Target, a BON domain-containing protein from an Acidobacteriota bacterium: MLKKVGVVICALGVSTLTMTAPASAAPQAKEKTAHAMKKTGEVITDAAITTEVKTQLLAAKGVPGSKINVDTANGVVTLKGTVPTSASRAKAVNIARHSKGVKKVVNHLTIGAGS

Starting design, a 94-residue minibinder: SSSEAAKEALKIINDVLDMIVDTLIKIAKKHGDEEGIAKAEEAGKIKDPREKAKALKKIAKELLEKYKDDEDARDQLEEQLIIVNELEMELKSL

The two are predicted to dock like this:
């Protein structure tokens, strides 16, 4: 069997400096993040951001949310699709910007009758 | 009808102007800029959307110069300036 020297070192590195929010308290980190979420928003997945942005776009008046594709990578939200007016485009961008966990919005929306 | 479309467009424009106000306040708060916060709050009370957009554009330009070393704030302010310019053009068409 193996001398788990490498395993011990790995465990040591993990245990000592793993006070990353999710590691030592994955469910606890989510609970603590929810507890302090208004302050930090520290751990929000790209999938959760996409869902939140898409949900808000679908609920928003004057924004054809069903015509807007939302992609998120590393907190950067990309909006693609066609909207009827510049005001609708602006609203979509700012909805995404104000969504939790969004670090940056890339606006690839175009103005048109739809597609 | 075109009259109802204009009213709807104006409602959307007003919503976006309010969101611009919120964005400016949030950025100014990040920097502890009480003057910037007060200016944005005052602009948020303007009722005429054309005057409100003009005021917000001025504030965004001022904050952009103040916070140019903050890449995130710079990117957001440039985004809001593009938006406010587009809203001004749409308001002219109404």
């Amino acid at each position: 069997m193996l001398k788990k020297v490498g395993v011990v070192i790995c465990a040591l590195g993990v245990s000592t400096l793993t006070m990353t929010a999710p590691a030592s308290a994955a469910p606890q980190a989510k609970e603590k993040t929810a507890h302090a979420m208004k302050k930090t928003g520290e751990v929000i997945t790209d999938a959760a951001i996409t869902t939140e942005v898409k949900t808000q776009l679908l609920a928003a008046k004057g924004v054809p949310g069903s015509k807007i594709n939302v992609d998120t990578a590393n907190g950067v939200v990309t909006l693609k699709g066609t909207v009827p007016t510049s005001a609708s485009r602006a609203k979509a961008v700012n909805i995404a910007r104000h969504s939790k966990g969004v670090k940056k919005v890339v606006n690839h929306l175009t103005i048109g009758a739809g597609s | 009808s075109s009259s109802e479309a204009a009213k709807e467009a104006l409602k959307i424009i007003n919503d976006v102007l309010d969101m611009i106000v919120d964005t400016l306040i949030k950025i100014a708060k990040k920097h502890g800029d009480e003057e910037g916060i007060a200016k944005a709050e005052e602009a948020g009370k303007i009722k005429d959307p054309r005057e409100k957009a003009k005021a917000l554009k001025k504030i965004a330009k001022e904050l952009l110069e103040k916070y140019k070393d903050d890449e995130d704030a710079r990117d957001q302010l440039e985004e809001q300036l593009i938006i406010v310019n587009e809203l001004e053009m749409e308001l002219k068409s109404l």

The site lay mainly along the target helix spanning Ser86 to His98. From binder helix 1, Ile12, Val16 and Met19 packed against it, Asp15 formed a salt bridge with target Lys91, and Thr23 hydrogen-bonded to target His98. From binder helix 4, Glu79 and Glu86 paired with target Arg97 and Arg89, while Gln80 and Glu90 supplied hydrogen bonds. All structures, and all verdicts on whether binding rose, fell or held, came from computation rather than measurement. Each variant was built on the best design so far and compared with it, and mutations were kept only where stated.

The variant D22T/E90R scored far below the starting design and gave no reliable complex. Binder Asp22 had no steady contact, but Glu90 had hydrogen-bonded to target Ser86 and the Ala87 backbone. A carboxylate suits the exposed amides and partial positive charge at the start of a helix, so arginine was the likelier cause.

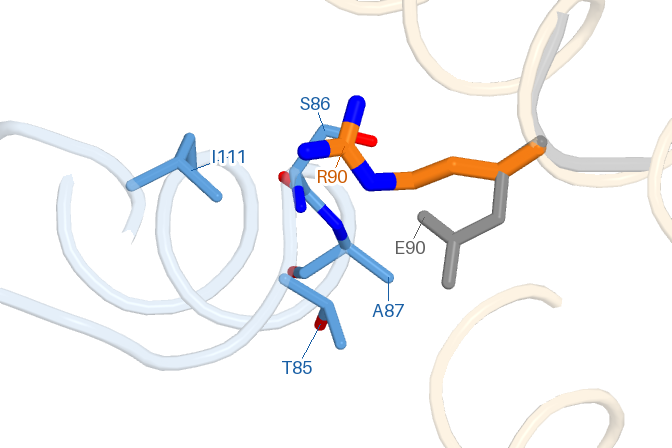
E90R near target Ser86 and Ala87, overlaid on the earlier pose, with the old side chain gray, the new one orange and target residues blue. The close-ups each come from a single predicted structure, whose polar contacts are dashed; only those that persist from model to model count as bonds in the text.

D75E/E79Q/Q80N was predicted to be strongly deleterious, and its placement was uncertain. Binder Asp75 had no stable partner, Glu79 had formed a salt bridge with target Arg97, and Gln80 a hydrogen bond with target Asn94. Neutral glutamine cannot form that ion pair, which may have mattered.

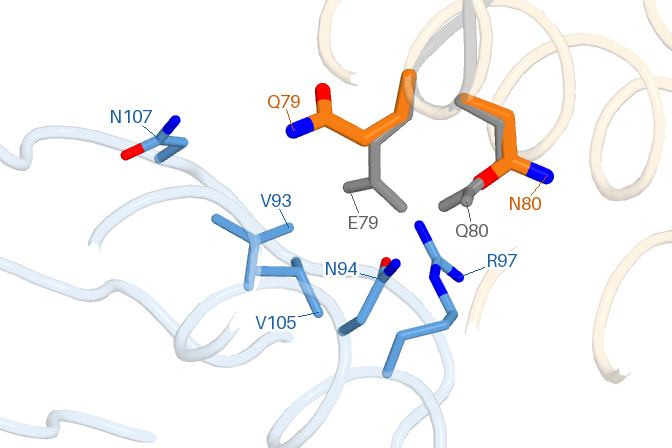
E79Q and Q80N near target Asn94 and Arg97, overlaid on the earlier pose.

I20T/Q80N was far inferior by the score and yielded no dependable model. Binder Ile20 had only grazed target Asn94, the partner of Gln80. Threonine might have disturbed the binder's own packing, but the contacts did not separate the two mutations.

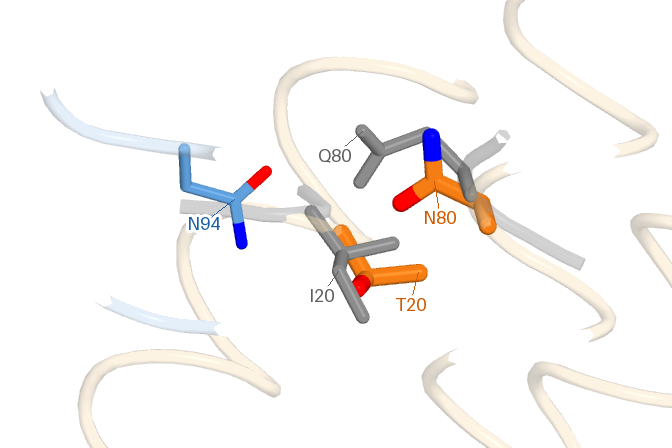
Q80N and I20T beside target Asn94.

I12V/E86Y also fell far below the start, with no trustworthy pose. Valine shortened a binder side chain that had packed on target Gly62, Ala87 and Lys91. Tyrosine removed the charge that had paired with target Arg89, plausibly the greater loss.

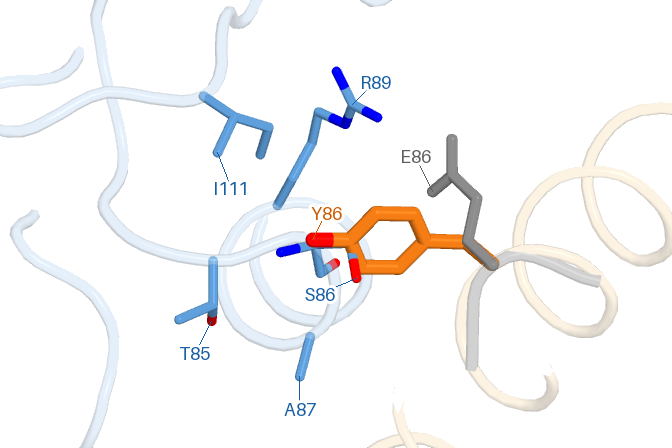
E86Y near target Ser86 and Arg89, overlaid on the earlier pose.

A large predicted loss followed M19K/E86D/E90R, which could not be placed reliably. Lysine put a charge where binder Met19 had packed on target Asn94 and Ile95, aspartate shortened the reach toward target Arg89, and arginine reversed the charge facing target Ser86. Any of these could have contributed.

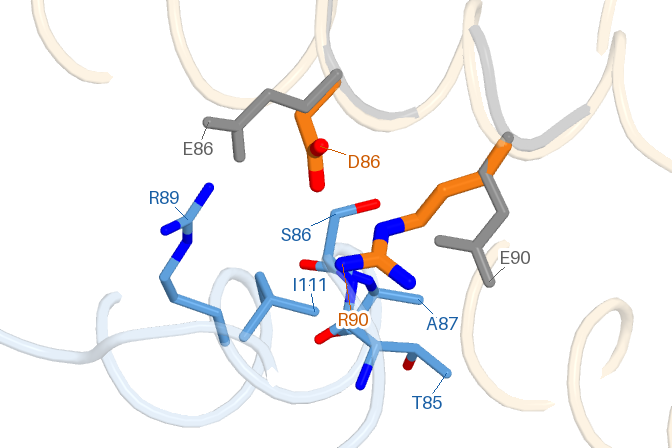
E90R and E86D near target Ser86, Ala87 and Arg89, overlaid on the earlier pose.

A9L/I12T/D22M was predicted to be beneficial and became the best design so far. Binder Ala9 had made no steady contact, whereas the longer Leu9 packed on target Thr85. Thr12 kept target Ala87 and Lys91 but lost Gly62, and Met22 stayed off the interface. Binder Glu86 and Glu90 gained packing on target Ser86, although Ile83 lost target Val93. The wider coverage around the start of the target helix may explain the gain, but no mutation was tested alone.

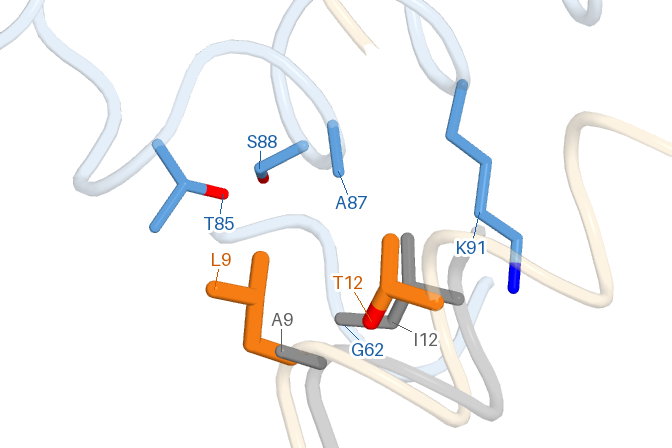
I12T and A9L with target Gly62, Thr85, Ala87 and Lys91.

Q80N/I83F scored above that design, and both mutations were carried forward. Binder Asn80 preserved the hydrogen bond to target Asn94. Ile83 had by then packed only on target Ala90, while Phe83 covered Val93 too, as a broad nonpolar ring could. Binder Glu79 left target Val93, packed on Arg97 and hydrogen-bonded to Asn107. Binder Met19 gained packing on target Lys91, and Glu90 lost its packing on Ala87. Q80N, present in two earlier losses, was thus tolerated in this setting.

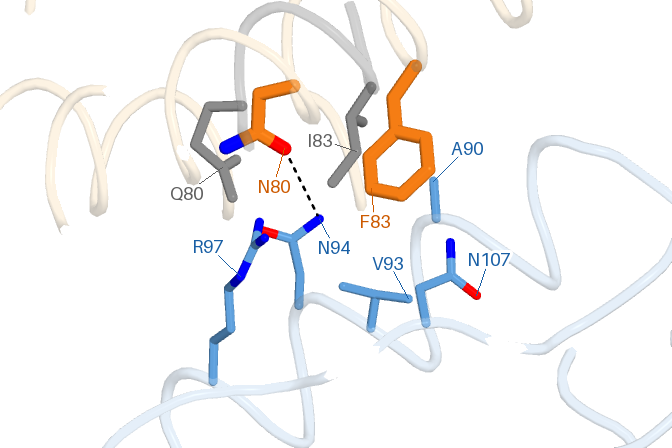
I83F and Q80N with target Ala90, Val93, Asn94, Arg97 and Asn107.

I13K/Q76N was markedly inferior by the score. Binder Lys13, like the isoleucine before it, only brushed target Ala87, and Asn76 kept the packing on target Arg97 while adding a hydrogen bond. However, binder Glu90 lost its packing on target Ser86 and its hydrogen bonds to the Ser86 and Ala87 backbone. That distant loss may have outweighed the local gain.

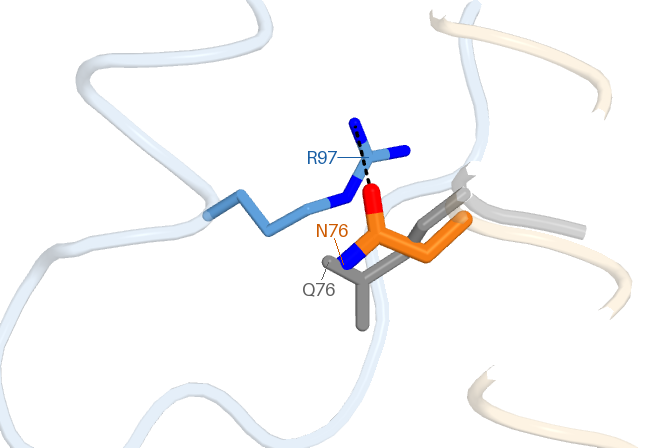
Q76N beside target Arg97.

With D15L/E86K the score dropped steeply, and no credible complex emerged. Binder Asp15 and Glu86 had formed salt bridges with target Lys91 and Arg89. Leucine could not replace the first, and lysine would be expected to repel the arginine.

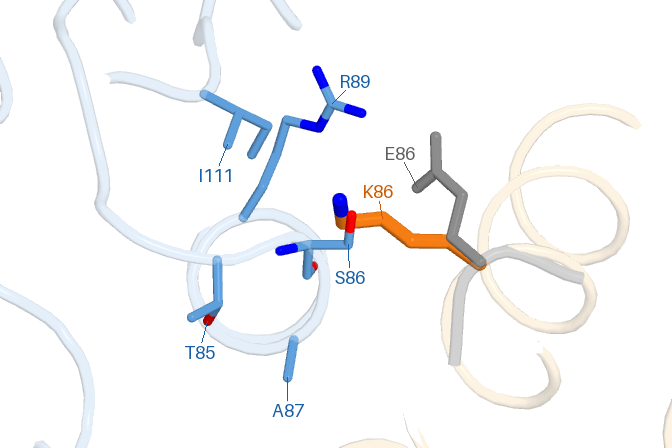
E86K near target Ser86 and Arg89, overlaid on the earlier pose.

T12N/E90K was predicted to be highly deleterious and left the pose unresolved. Asparagine lacked the methyl group that may have helped binder Thr12 pack on target Ala87 and Lys91. Lysine, unlike Glu90, could not accept hydrogen bonds from the target backbone at Ser86 and Ala87.

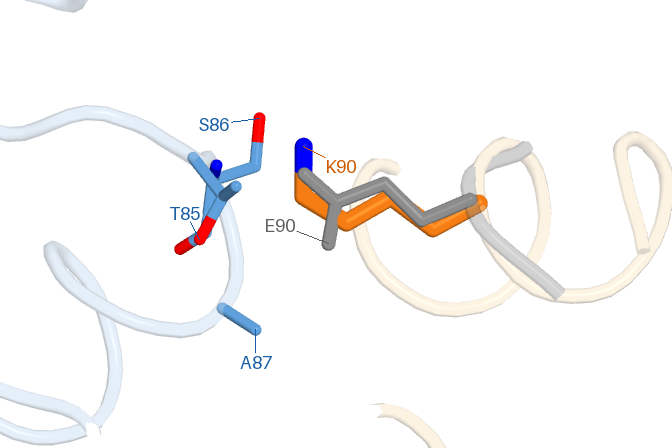
E90K near target Thr85, Ser86 and Ala87, overlaid on the earlier pose.

Q76E/F83Y/E86R scored far below the best design so far, without a reliable placement. Glutamate at binder position 76 might have suited target Arg97, but tyrosine added a hydroxyl near the nonpolar target Ala90 and Val93, and Arg86 set a like charge against target Arg89. The charge reversal was a plausible cause, so tyrosine itself could not be judged.

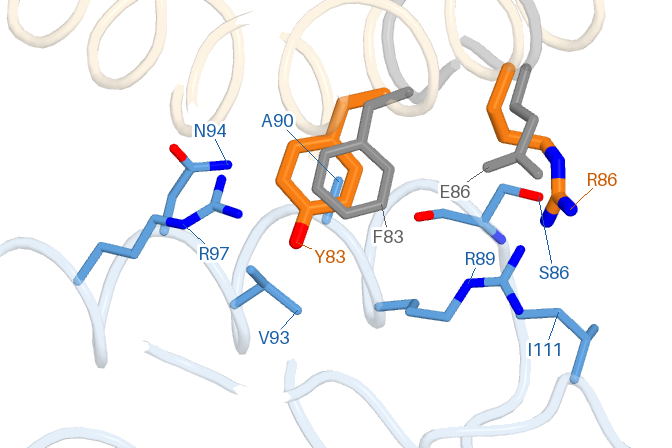
F83Y and E86R near target Arg89, Ala90 and Val93, overlaid on the earlier pose.

E8N/V16T was inferior by the score. Binder Glu8 had only skimmed target Gly62, and Asn8 had no steady partner. Thr16 packed on target Ala90 and Lys91 just as valine had. The contacts therefore explained little, though swapping a methyl for a hydroxyl in a packed position may have carried a desolvation cost.

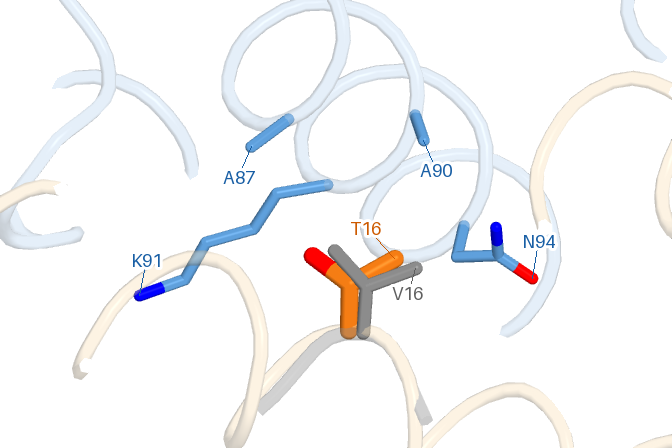
V16T with target Ala87, Ala90, Lys91 and Asn94.

T12I/F83I/S93A was predicted to be strongly deleterious. Binder Ile12 regained target Gly62, and position 93 remained away from the interface. Ile83 kept target Ala90 but lost Val93. Binder Glu79 also lost its packing on target Arg97 and its hydrogen bond to Asn107, and binder Asn80 lost its bond to target Asn94. This suggested that the ring at 83 helped to seat its polar neighbours.

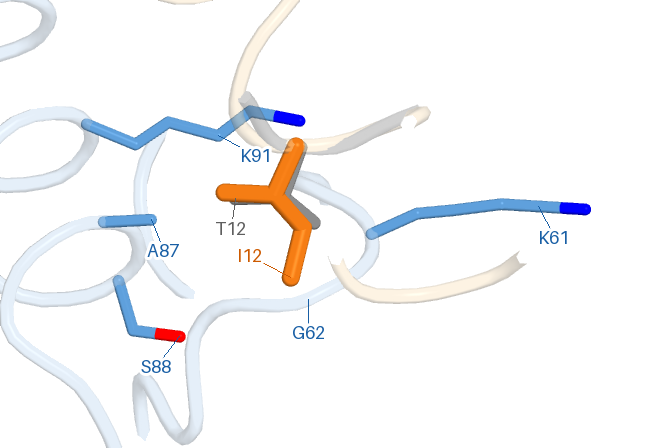
T12I with target Gly62, Ala87 and Lys91.

The score fell sharply for M19V/E90Y, which had no dependable pose. Binder Met19 had spanned target Lys91, Asn94 and Ile95, probably too far for valine to reach. Tyrosine replaced the carboxylate that had bonded to the backbone at the start of the target helix.

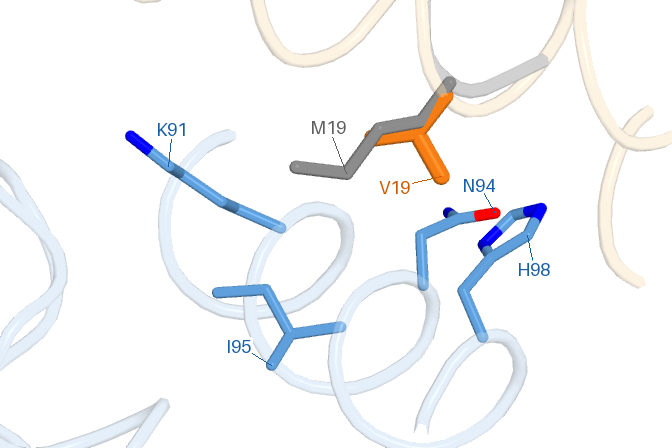
M19V near target Lys91, Asn94 and Ile95, overlaid on the earlier pose.

L9T/F83M was far inferior by the score. Binder Thr9 lost the leucine's packing on target Thr85 and only grazed Ala87. Met83 still packed on target Ala90 and Val93, yet binder Glu79 lost its Arg97 packing and Asn107 hydrogen bond, and binder Met19 lost target Ile95. Touching both nonpolar residues was apparently not enough, although the shorter side chain at 9 may have shared the blame.

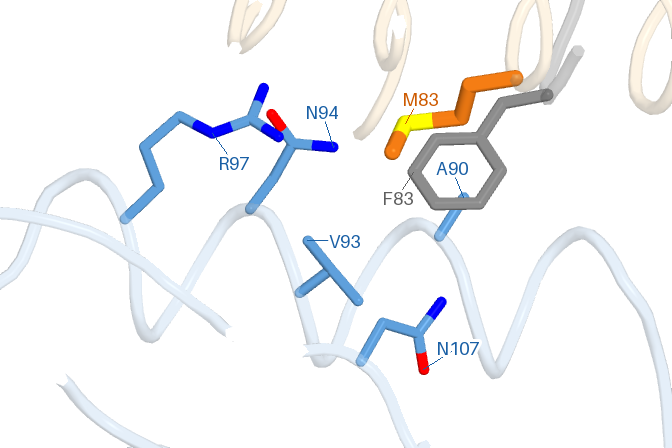
F83M with target Ala90, Val93, Asn94, Arg97 and Asn107.

M19F/T23H/D72F scored far below the best design so far, and the binder shifted on the target. Binder Phe19 packed on target Ala48 and Lys100, away from the methionine's partners. His23 gave up the threonine's bond to target His98, packing on Thr51 and Thr55 and hydrogen-bonding to the latter. Phe72 met target Ser66, whereas Asp72 had just brushed Lys103. Binder Leu9 left target Thr85, and Gln76 and Glu79 no longer packed on target Arg97. The larger rings may not have fitted the original site.

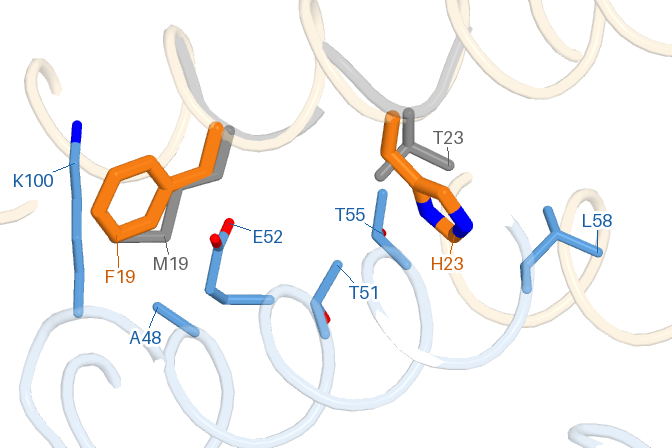
M19F and T23H with target Ala48, Thr51, Thr55 and Lys100, the old binder overlaid on the new pose.

A6R/K7R/F83N was predicted to be deleterious. Binder positions 6 and 7 had no steady target contact before or after, pointing to Asn83, which kept target Ala90 but lost Val93. As with isoleucine, binder Glu79 lost its Arg97 packing and Asn107 bond, and binder Asn80 its bond to target Asn94. The contacts did not explain why this loss was milder.

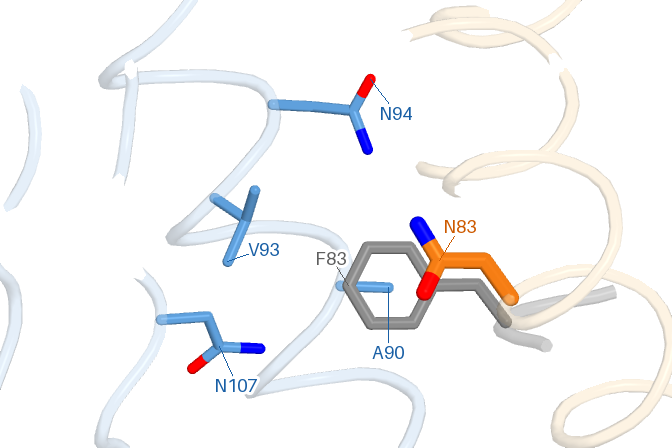
F83N with target Ala90, Val93, Asn94 and Asn107.

E79A/L87V scored far lower and produced no reliable complex. Alanine could supply neither the salt bridge to target Arg97 nor the hydrogen bond to Asn107 made by binder Glu79. Valine shortened the side chain that had packed on target Ala87, so both may have contributed.

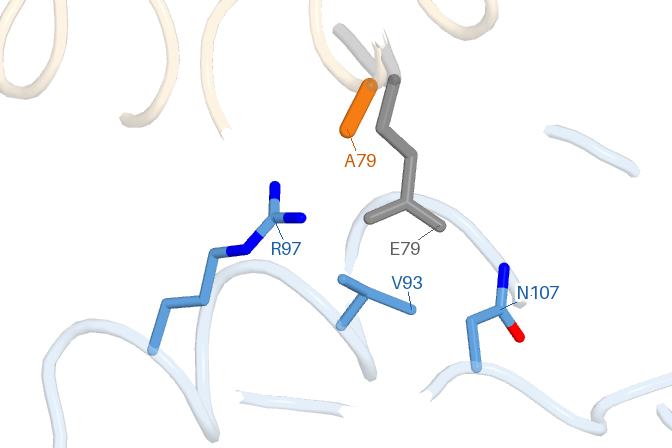
E79A near target Val93, Arg97 and Asn107, overlaid on the earlier pose.

For E8D/E86P the prediction was strongly deleterious, with an uncertain pose. Binder Glu8 had been peripheral, whereas Glu86 had packed on target Ser86 and paired with Arg89. Proline removed that charge and, lacking an amide hydrogen, probably distorted helix 4.

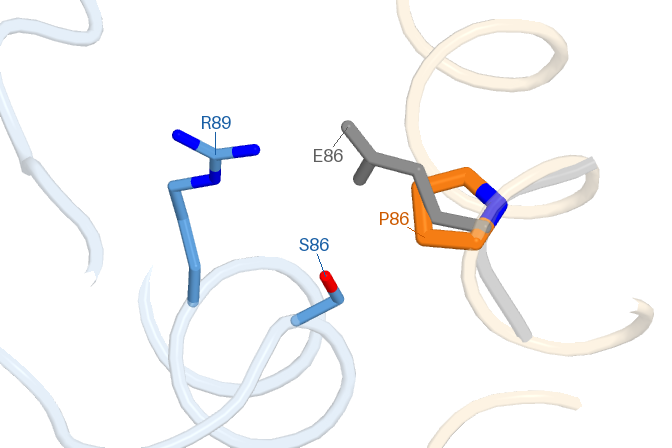
E86P near target Ser86 and Arg89, overlaid on the earlier pose.

The best design overall carried A9L, I12T, D22M, Q80N and I83F. It scored far above the start, and its interface was predicted with confidence.

Final design: SSSEAAKELLKTINDVLDMIVMTLIKIAKKHGDEEGIAKAEEAGKIKDPREKAKALKKIAKELLEKYKDDEDARDQLEENLIFVNELEMELKSL

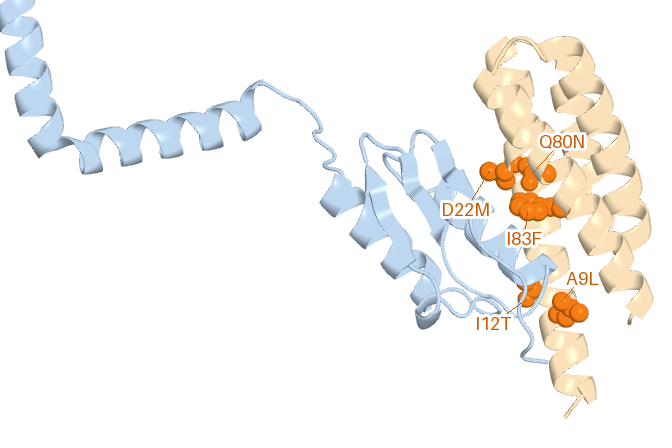
The final complex, with the target pale blue, the binder pale orange and side chains that differ from the start as orange spheres.

Because mutations always came in groups, the preferences of single positions remained inferences. The predictions favored acidic binder residues facing the target's basic side chains: Asp15 for Lys91, Glu79 for Arg97 and Glu86 for Arg89. They also favored Glu90 against the target backbone at Ser86 and Ala87. Every variant that replaced one of these four lost its reliable pose, including the one with aspartate at 86.

For packing, the predictions favored binder Phe83 over target Ala90 and Val93, Leu9 on Thr85, Val16 on Ala90 and Lys91, a long, flexible Met19 across Lys91, Asn94 and Ile95, and Leu87 on Ala87. Threonine served at binder position 12, while binder Thr23 and Asn80 provided hydrogen bonds to target His98 and Asn94. The changes to avoid, by these predictions, were neutralizing or reversing the acidic residues, placing proline in helix 4, shortening the packing side chains at 9, 19 or 87, giving up phenylalanine at 83, and crowding positions 19 and 23 with rings.